Client: I have a nanobody directed at the flagellar protein FliT from Escherichia coli.

The target is: MNNAPHLYFAWQQLVEKSQLMLRLATEEQWDELIASEMAYVNAVQEIAHLTEEVAPSTTMQEQLRPMLLLILDNESKVKQLLQIRMDELAKLVGQSSVQKSVLSAYGDQGGFVLAPQDNLF

The starting binder is: QVQLVESGGGMVQPGGSLRLSCAASGFSIIGFAMSWVRRAPGKGPEWVSVIISLIDSTSYADSVEGRFTISRDNAKNTLYLQMNSLKPEDTALYYCARSRGFSRRVYDYWGQGTQVTVSS

Predicted starting complex, target first:
Amino acid sequence: MNNAPHLYFAWQQLVEKSQLMLRLATEEQWDELIASEMAYVNAVQEIAHLTEEVAPSTTMQEQLRPMLLLILDNESKVKQLLQIRMDELAKLVGQSSVQKSVLSAYGDQGGFVLAPQDNLF
Amino acid sequence: QVQLVESGGGMVQPGGSLRLSCAASGFSIIGFAMSWVRRAPGKGPEWVSVIISLIDSTSYADSVEGRFTISRDNAKNTLYLQMNSLKPEDTALYYCARSRGFSRRVYDYWGQGTQVTVSS
């Protein structure tokens, strides 16, 4: 028996968490946004665990595709809002380390990604 | 246990080709954005390419677009990088990386890398 119902639910949870992150960023609740990252990472890891035994079927992939597109769109919007916030903070404190930290957390070298792990790069 | 093992590196002449492989275990690559990242001598890490299997999306750094092709074999749970028209600037240690998140260049697992050297 595969984990299809559990996998679909785990993806729904990830969508909801991405929507929460966008709401927090939009409402400028930055401490809460930062605190939500661990729950997001855990949700991604739950999906990874559920797919380790069986790759999602073609039908499941069709159901998951729009969810992933929505998640990616939400992440892109959060990144944009954070960049604006970090630019504002940089003007107030004049610290390039603040800008580097934000770019490391949510930015990348040319794409739509959250911050890199320090121990790799 | 998540593990990524890169292979296929080596020495080639400019204009040559190599195909890198990344064998993944402990997770399905279908569920993640998978990337190639390289570190050239004297430089920091540079993102090269990403594939998101679920949405059939691939993307490339400007420096390699048109020359490199990222792909995967889901049955073998293996990621590939076909590198054509290699230049000395492509000399680097190449890593296969799993993203934290699906389109992100934030990585939670990577291999030890495979060396590519392009010289006359």
């Amino acid at each position: 028996m595969n984990n299809a119902p559990h996998l679909y639910f785990a993806w729904q949870q990830l969508v909801e968490k991405s929507q929460l992150m966008l709401r927090l960023a939009t409402e400028e609740q930055w401490d809460e946004l930062i605190a939500s990252e661990m729950a997001y990472v855990n949700a991604v890891q739950e999906i990874a665990h559920l797919t380790e035994e069986v790759a999602p079927s073609t039908t499941m992939q069709e159901q998951l595709r729009p969810m992933l597109l929505l998640i990616l769109d939400n992440e892109s919007k959060v990144k944009q809002l954070l960049q604006i916030r970090m630019d504002e903070l940089a003007k107030l404190v004049g610290q390039s380390s603040v800008q580097k930290s934000v770019l490391s957390a949510y930015g990348d070298q040319g794409g739509f990604v959250l911050a890199p792990q320090d121990n790799l790069f | 246990q998540v593990q990524l093992v890169e292979s296929g590196g080596g020495m080639v002449q400019p204009g040559g080709s190599l195909r890198l492989s990344c064998a993944a275990s402990g997770f399905s690559i279908i569920g993640f954005a998978m990337s190639w990242v390289r570190r050239a001598p004297g430089k920091g890490p540079e993102w090269v390419s990403v594939i998101i299997s679920l949405i059939d999306s691939t993307s490339y750094a400007d420096s390699v677009e048109g020359r490199f092709t990222i792909s995967r074999d889901n049955a073998k749970n293996t990621l590939y990088l076909q590198m054509n028209s290699l230049k000395p600037e492509d000399t680097a240690l190449y890593y296969c990386a799993r993203s934290r998140g699906f389109s992100r260049r934030v990585y939670d697992y990577w291999g030890q890398g495979t060396q590519v050297t392009v010289s006359s």

How does it sit?

Consultant: It has no reliably predicted position on FliT. All the structures and binding outcomes here are computed, with no measurements behind them. Numbering runs sequentially along each chain, without an antibody scheme.

Client: After Phe27→Asn/Arg104→Tyr/Val106→Leu, does the binder attach better?

Consultant: No, it is predicted to attach less well. The replacements remove an aromatic ring from CDR1, and a charge from CDR3 while adding hydrophobic bulk there. Neither design has a dependable placement, so contacts cannot explain the decline. We keep the start.

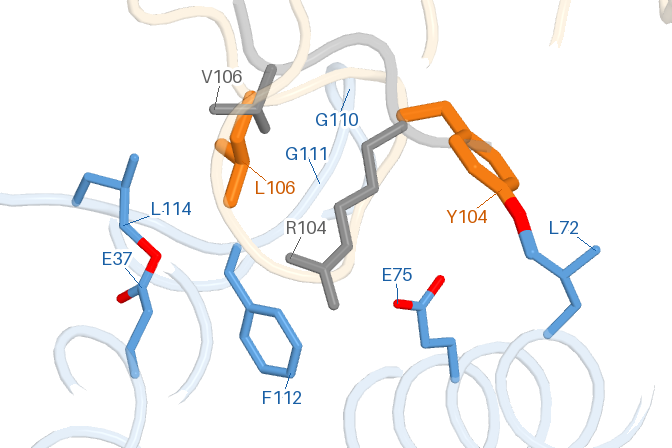
Val106→Leu/Arg104→Tyr with target Glu37, Phe112 and Leu114, showing old side chains in gray, new ones in orange and target residues in blue. These views use one predicted model apiece and draw its polar contacts as dashes; the discussion ignores those that don't recur across predictions.

Client: Would Ser28→Thr/Ile52→Gln/Val106→Asn hurt how it sticks?

Consultant: No, it is predicted to help. The binder now has a defined position. Thr28 in CDR1 rests on target Ala55, Gln52 in CDR2 meets target Leu68, and Asn106 in CDR3 grazes target Gln117 and Asn119. No single replacement can take the credit, and all three carry forward as the best design so far.

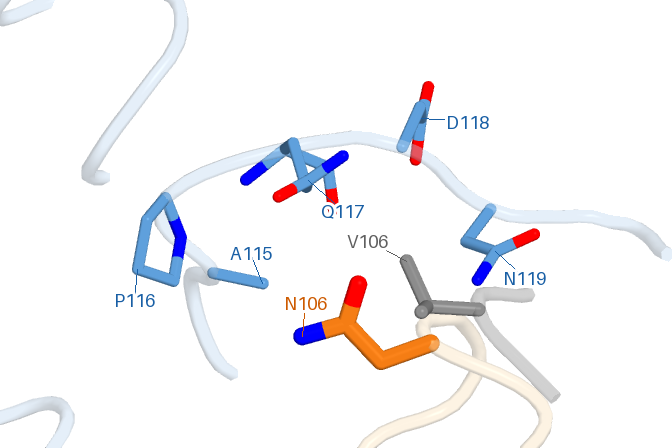
Val106→Asn near target Gln117 and Asn119, with the old binder overlaid on the new pose.

Client: Is Gly31→Leu expected to increase affinity?

Consultant: No, a decrease is expected. Gly31 in CDR1 only brushes target Thr51, whereas leucine lies against target Thr51, Pro56 and Gln61. Although some contacts form elsewhere, its binder neighbours Thr28, Ile30 and Phe32 each lose one. The added bulk may disturb the loop's seating, so glycine stays.

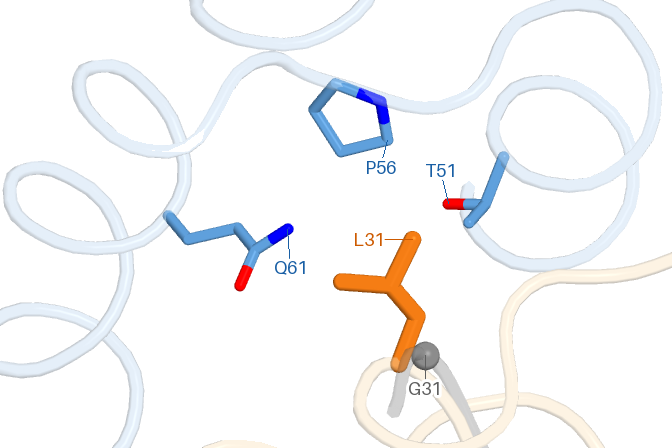
Gly31→Leu with target Thr51, Pro56 and Gln61.

Client: Could Thr28→Pro/Arg100→Ile/Gly101→Phe give a tighter hold?

Consultant: Yes, the modelled hold is tighter. Pro28 keeps target Ala55 and adds Thr51. In CDR3, arginine and glycine hardly reached the target's helical surface; now Ile100 covers target Val44 and Ala48, and Phe101 meets target Trp11, Leu14, Val44 and Leu68.

Burying these nonpolar groups plausibly helps, but the binder also shifts and its Arg104 gains a salt bridge to target Glu37. All three replacements enter the best design so far, their separate effects unknown.

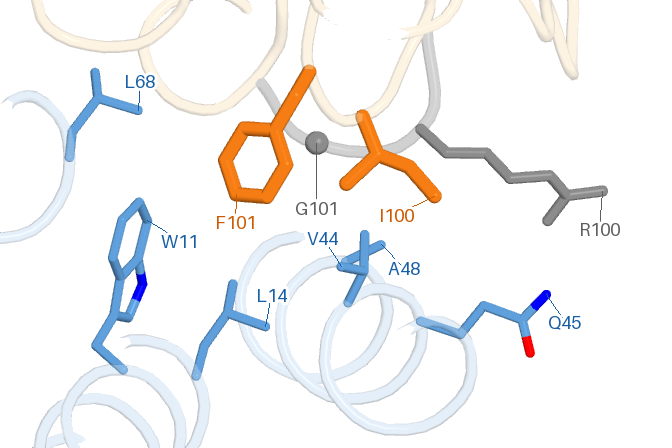
Arg100→Ile/Gly101→Phe with target Trp11, Val44, Ala48 and Leu68, the old binder overlaid on the new pose.

Client: Does the Pro28→Ala variant outperform that design?

Consultant: No, it is predicted to underperform by a wide margin. Alanine keeps target Ala55 but loses Thr51. The binder moves, and its Leu54 loses a backbone hydrogen bond to target Arg65. Proline's ring may both supply contact and hold CDR1 in a useful shape, and we keep it.

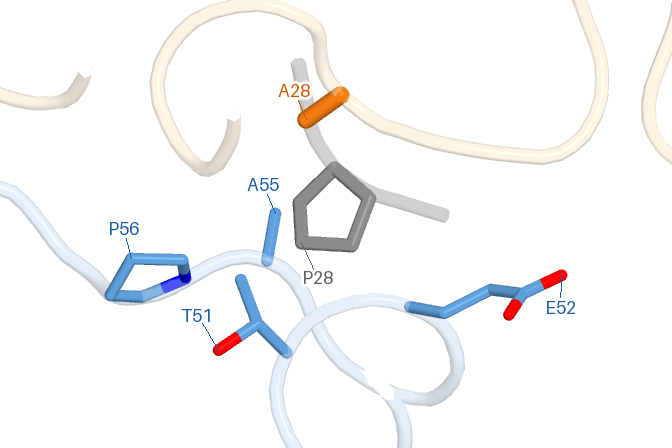
Pro28→Ala with target Thr51, Glu52 and Ala55.

Client: Does Ile55→Arg sacrifice binding strength?

Consultant: Yes, a great deal of predicted strength is lost. Ile55 in CDR2 lies against target Arg65 and Leu68, and with arginine the binder can no longer be placed reliably. A positive charge probably suits neither the neighbouring arginine nor the leucine. Isoleucine stays.

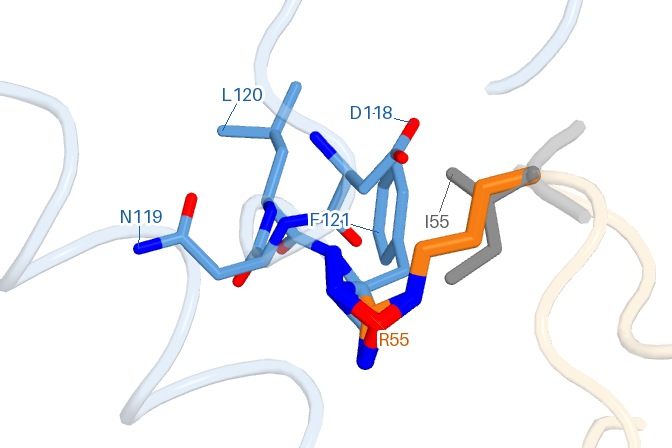
Ile55→Arg with target Asp118 through Phe121, the old binder overlaid on the new pose.

Client: Does the binder attach better after Asn106→Asp?

Consultant: No, it is predicted to attach about as before. Asn106 has no consistent partner, while aspartate sits near the like charge of target Asp118. As the binder shifts, Arg104 loses its salt bridge but gains a hydrogen bond to the backbone of target Asn119. Gains and losses may cancel, and asparagine stays.

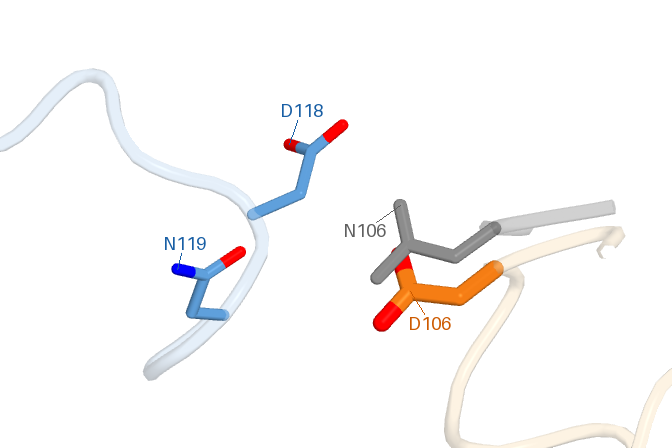
Asn106→Asp with target Asp118 and Asn119.

Client: Would Gln52→Ile/Ile100→Met/Arg105→Lys hurt binding?

Consultant: No real effect is predicted. Position 52 trades target Leu72 for a glancing touch on Leu68. Met100 keeps target Val44 and Ala48 and adds Ile47, and position 105 remains marginal. The binder shifts, however, separating Phe101 from target Val44 and Arg104 from target Glu37. It looks like an even exchange, and none is kept.

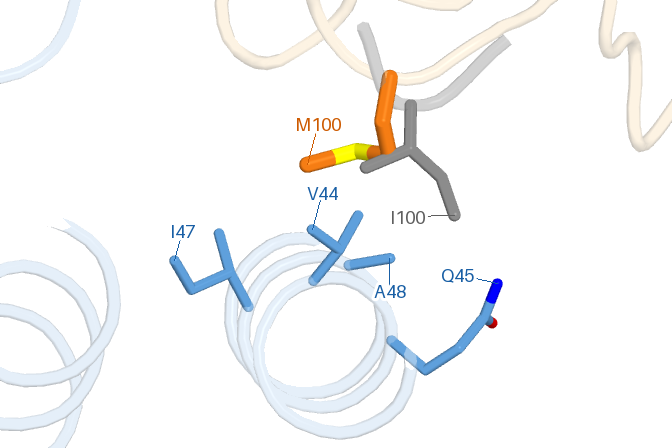
Ile100→Met with target Val44, Ile47 and Ala48.

Client: Is Pro28→Phe/Ile100→Trp/Ser103→Trp expected to raise affinity?

Consultant: No, a large decrease is expected, and the placement becomes uncertain. Pro28 and Ile100 were seated against the target, and Ser103 was hydrogen-bonded to target Glu75. Three bulky aromatics may overcrowd the interface, though the blame cannot be divided. All are dropped.

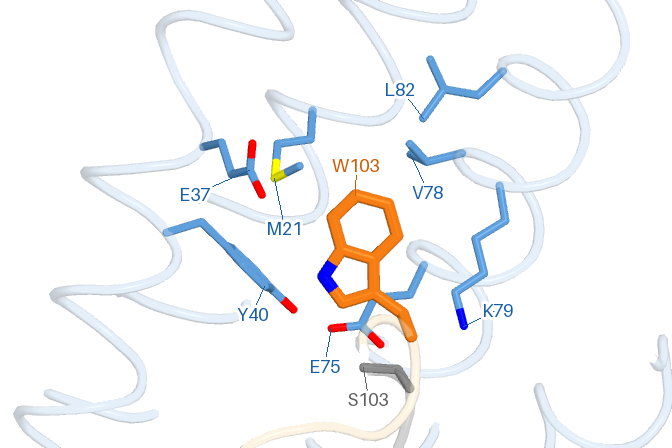
Ser103→Trp with target Tyr40, Glu75 and Lys79, the old binder overlaid on the new pose.

Client: Could Leu54→Trp/Arg98→Asn/Tyr107→Gln tighten the hold?

Consultant: No, the computed hold is looser, with the binder sitting differently. Trp54 still reaches target Trp11 and Leu68, but lacks leucine's backbone hydrogen bond to target Arg65. Position 98 swaps a salt bridge with target Glu52 for a backbone hydrogen bond to target Gln109, and position 107 leaves target Leu120. Any of these could matter, and the best design so far stands.

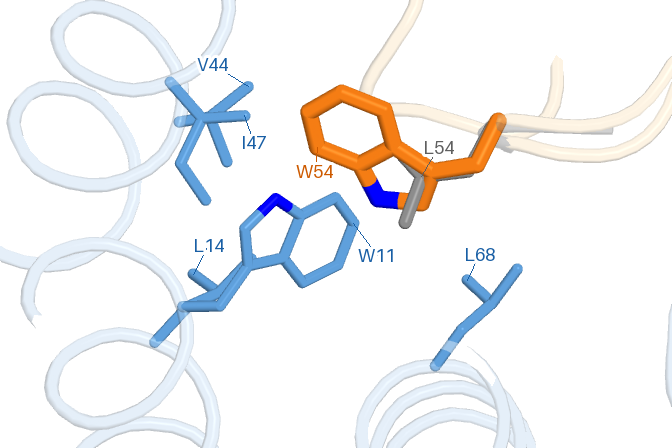
Leu54→Trp with target Trp11, Leu14 and Leu68, the old binder overlaid on the new pose.

Client: Does the Asn106→Val variant outperform the best design so far?

Consultant: Yes, it is predicted to outperform it. Where asparagine lacked a stable partner, valine nestles among target Ala105, Phe112 and Leu114, a nonpolar patch that probably suits it better than an amide. The binder shifts, Phe101 moves from target Trp11, Leu14 and Leu68 toward Val41, and framework Arg39 and Tyr95 meet target Phe121 and Leu120, respectively.

We keep valine, the starting residue. A replacement that arrives in a successful group can still be worth undoing.

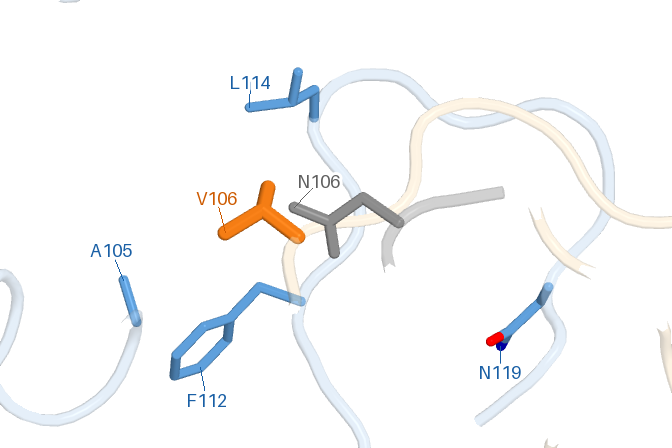
Asn106→Val with target Ala105, Phe112 and Leu114.

Client: Does Phe102→Tyr sacrifice strength?

Consultant: Yes, predicted strength falls sharply. Phe102 in CDR3 sits among target Trp11, Leu14 and Leu68. Tyrosine exchanges Leu14 for target Leu72, and binder Ile100 loses target Gln45 and Ala48. The added hydroxyl is probably costly to bury in such a hydrophobic spot. Phenylalanine stays.

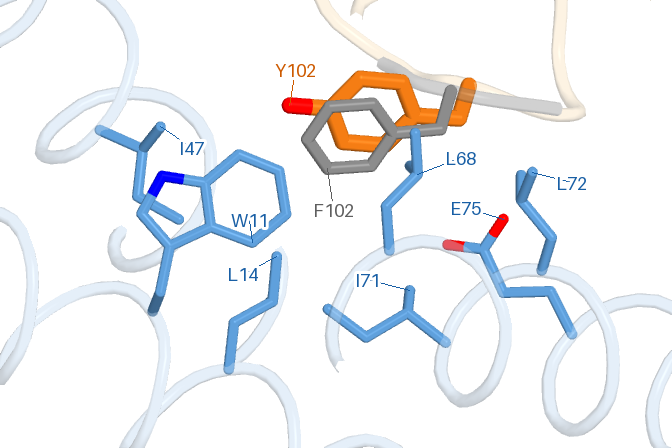
Phe102→Tyr with target Trp11, Leu14, Leu68 and Leu72.

Client: After Arg104→Tyr/Val106→Trp/Tyr107→Leu, does it attach better?

Consultant: No, it is predicted to attach far less well. Arg104 had a salt bridge to target Glu37 and a hydrogen bond to target Tyr106, while its replacement finds no lasting partner. Leu107 keeps backbone pairing with target Leu114 but loses hydrogen bonds to target Gly110 and Phe112. Binder Trp106 adds contacts, apparently without offsetting those losses. None carries forward.

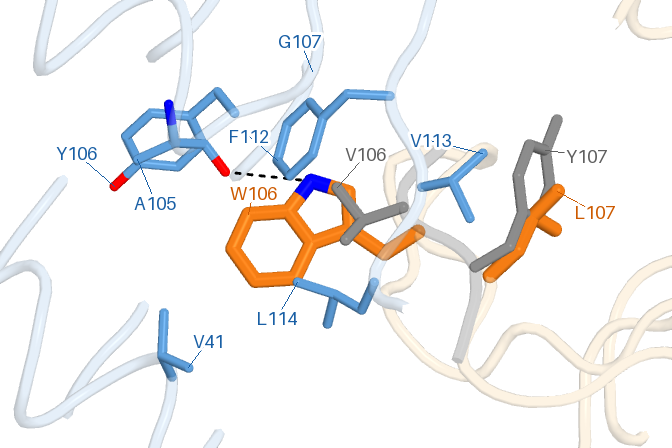
Val106→Trp/Tyr107→Leu with target Val41, Ala105, Phe112 and Leu114.

Client: Would Gly31→Phe/Gln52→Ile/Val106→Asn hurt how it sticks?

Consultant: Yes, it is predicted to hurt. Phe31 spreads from target Thr51 to Met60 and Leu64, but the binder shifts and Pro28 leaves target Thr51 and Ala55. Position 52 moves from target Leu72 to Phe121, and Asn106 retains only target Leu114. This fits the earlier single replacements at 31 and 106, without isolating either here. We keep none.

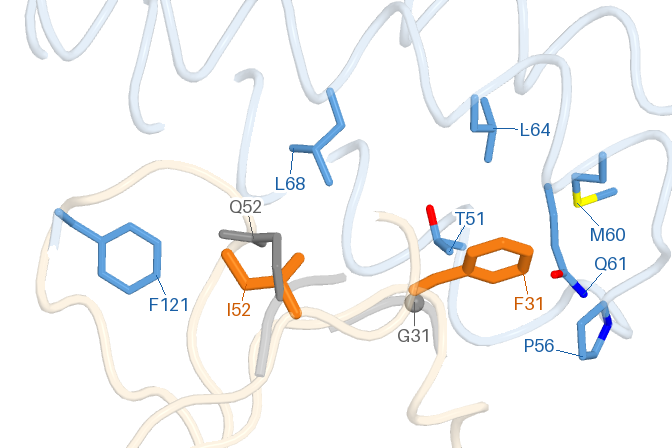
Gly31→Phe/Gln52→Ile with target Thr51, Met60, Leu64 and Phe121.

Client: Is Gly31→Asn/Phe101→Leu/Asp108→Val expected to increase affinity?

Consultant: No, a steep decrease is expected. Phe101 had covered target Val41, Val44 and Leu114, binder Asp108 also met Leu114, and Gly31 skimmed target Thr51. The variant has no trustworthy placement, so contacts cannot identify the cause. It is set aside.

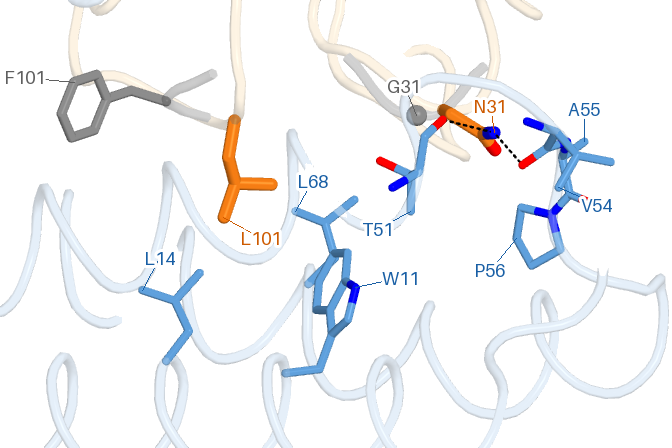
Gly31→Asn/Phe101→Leu with target Trp11, Leu14, Thr51 and Pro56.

Client: Could Ile100→Val give a tighter hold?

Consultant: No, the modelled hold stays similar. The shorter side chain keeps target Leu114 but gives up Val44, Gln45 and Ala48. New contacts, including Phe101 against target Tyr40, may compensate. Isoleucine stays.

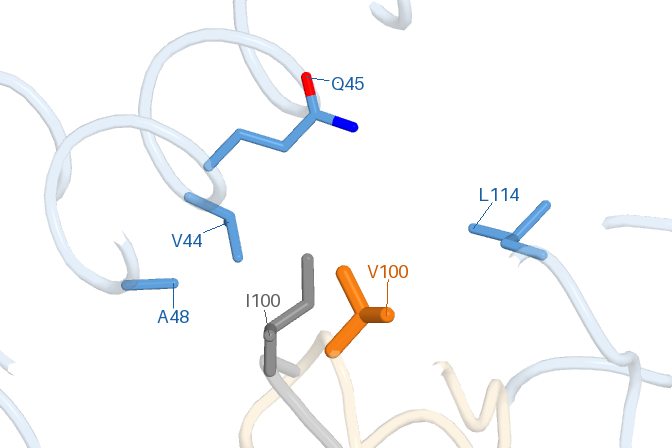
Ile100→Val with target Val44, Gln45, Ala48 and Leu114.

Client: Which design is best overall?

Consultant: The one carrying Ser28→Pro/Ile52→Gln/Arg100→Ile/Gly101→Phe. It is predicted to bind far better than the start, with moderate confidence in its interface.

Its sequence is: QVQLVESGGGMVQPGGSLRLSCAASGFPIIGFAMSWVRRAPGKGPEWVSVIQSLIDSTSYADSVEGRFTISRDNAKNTLYLQMNSLKPEDTALYYCARSIFFSRRVYDYWGQGTQVTVSS

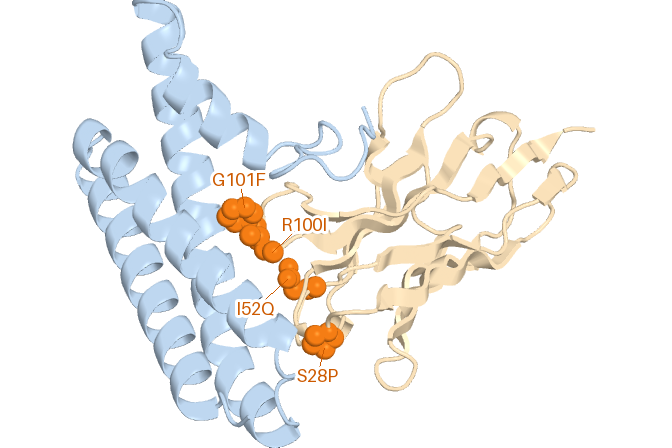
The final complex, with the target pale blue, the binder pale orange and side chains that differ from the start as orange spheres.

Client: What does this target want from a binder?

Consultant: The predictions favor fitted nonpolar side chains against the FliT helices. Binder Leu54 and Phe102 cover target Trp11 and Leu68, Ile55 lies alongside, and Ile100 and Phe101 cover target Val44. Position 100 also tolerates valine and, in combination, methionine. CDR1 does best with proline at 28 and glycine at 31.

Along the target's tail, they favor hydrophobic Val106 and backbone pairing through binder residues 105 and 107. Binder Arg98, Arg104 and Ser103 supply polar partners for target Glu52, Glu37 and Glu75, respectively, though no variant isolates their contributions.

They disfavor bulk at 31, arginine at 55, a hydroxyl on the ring at 102, and extra contacts gained by unseating neighbouring residues.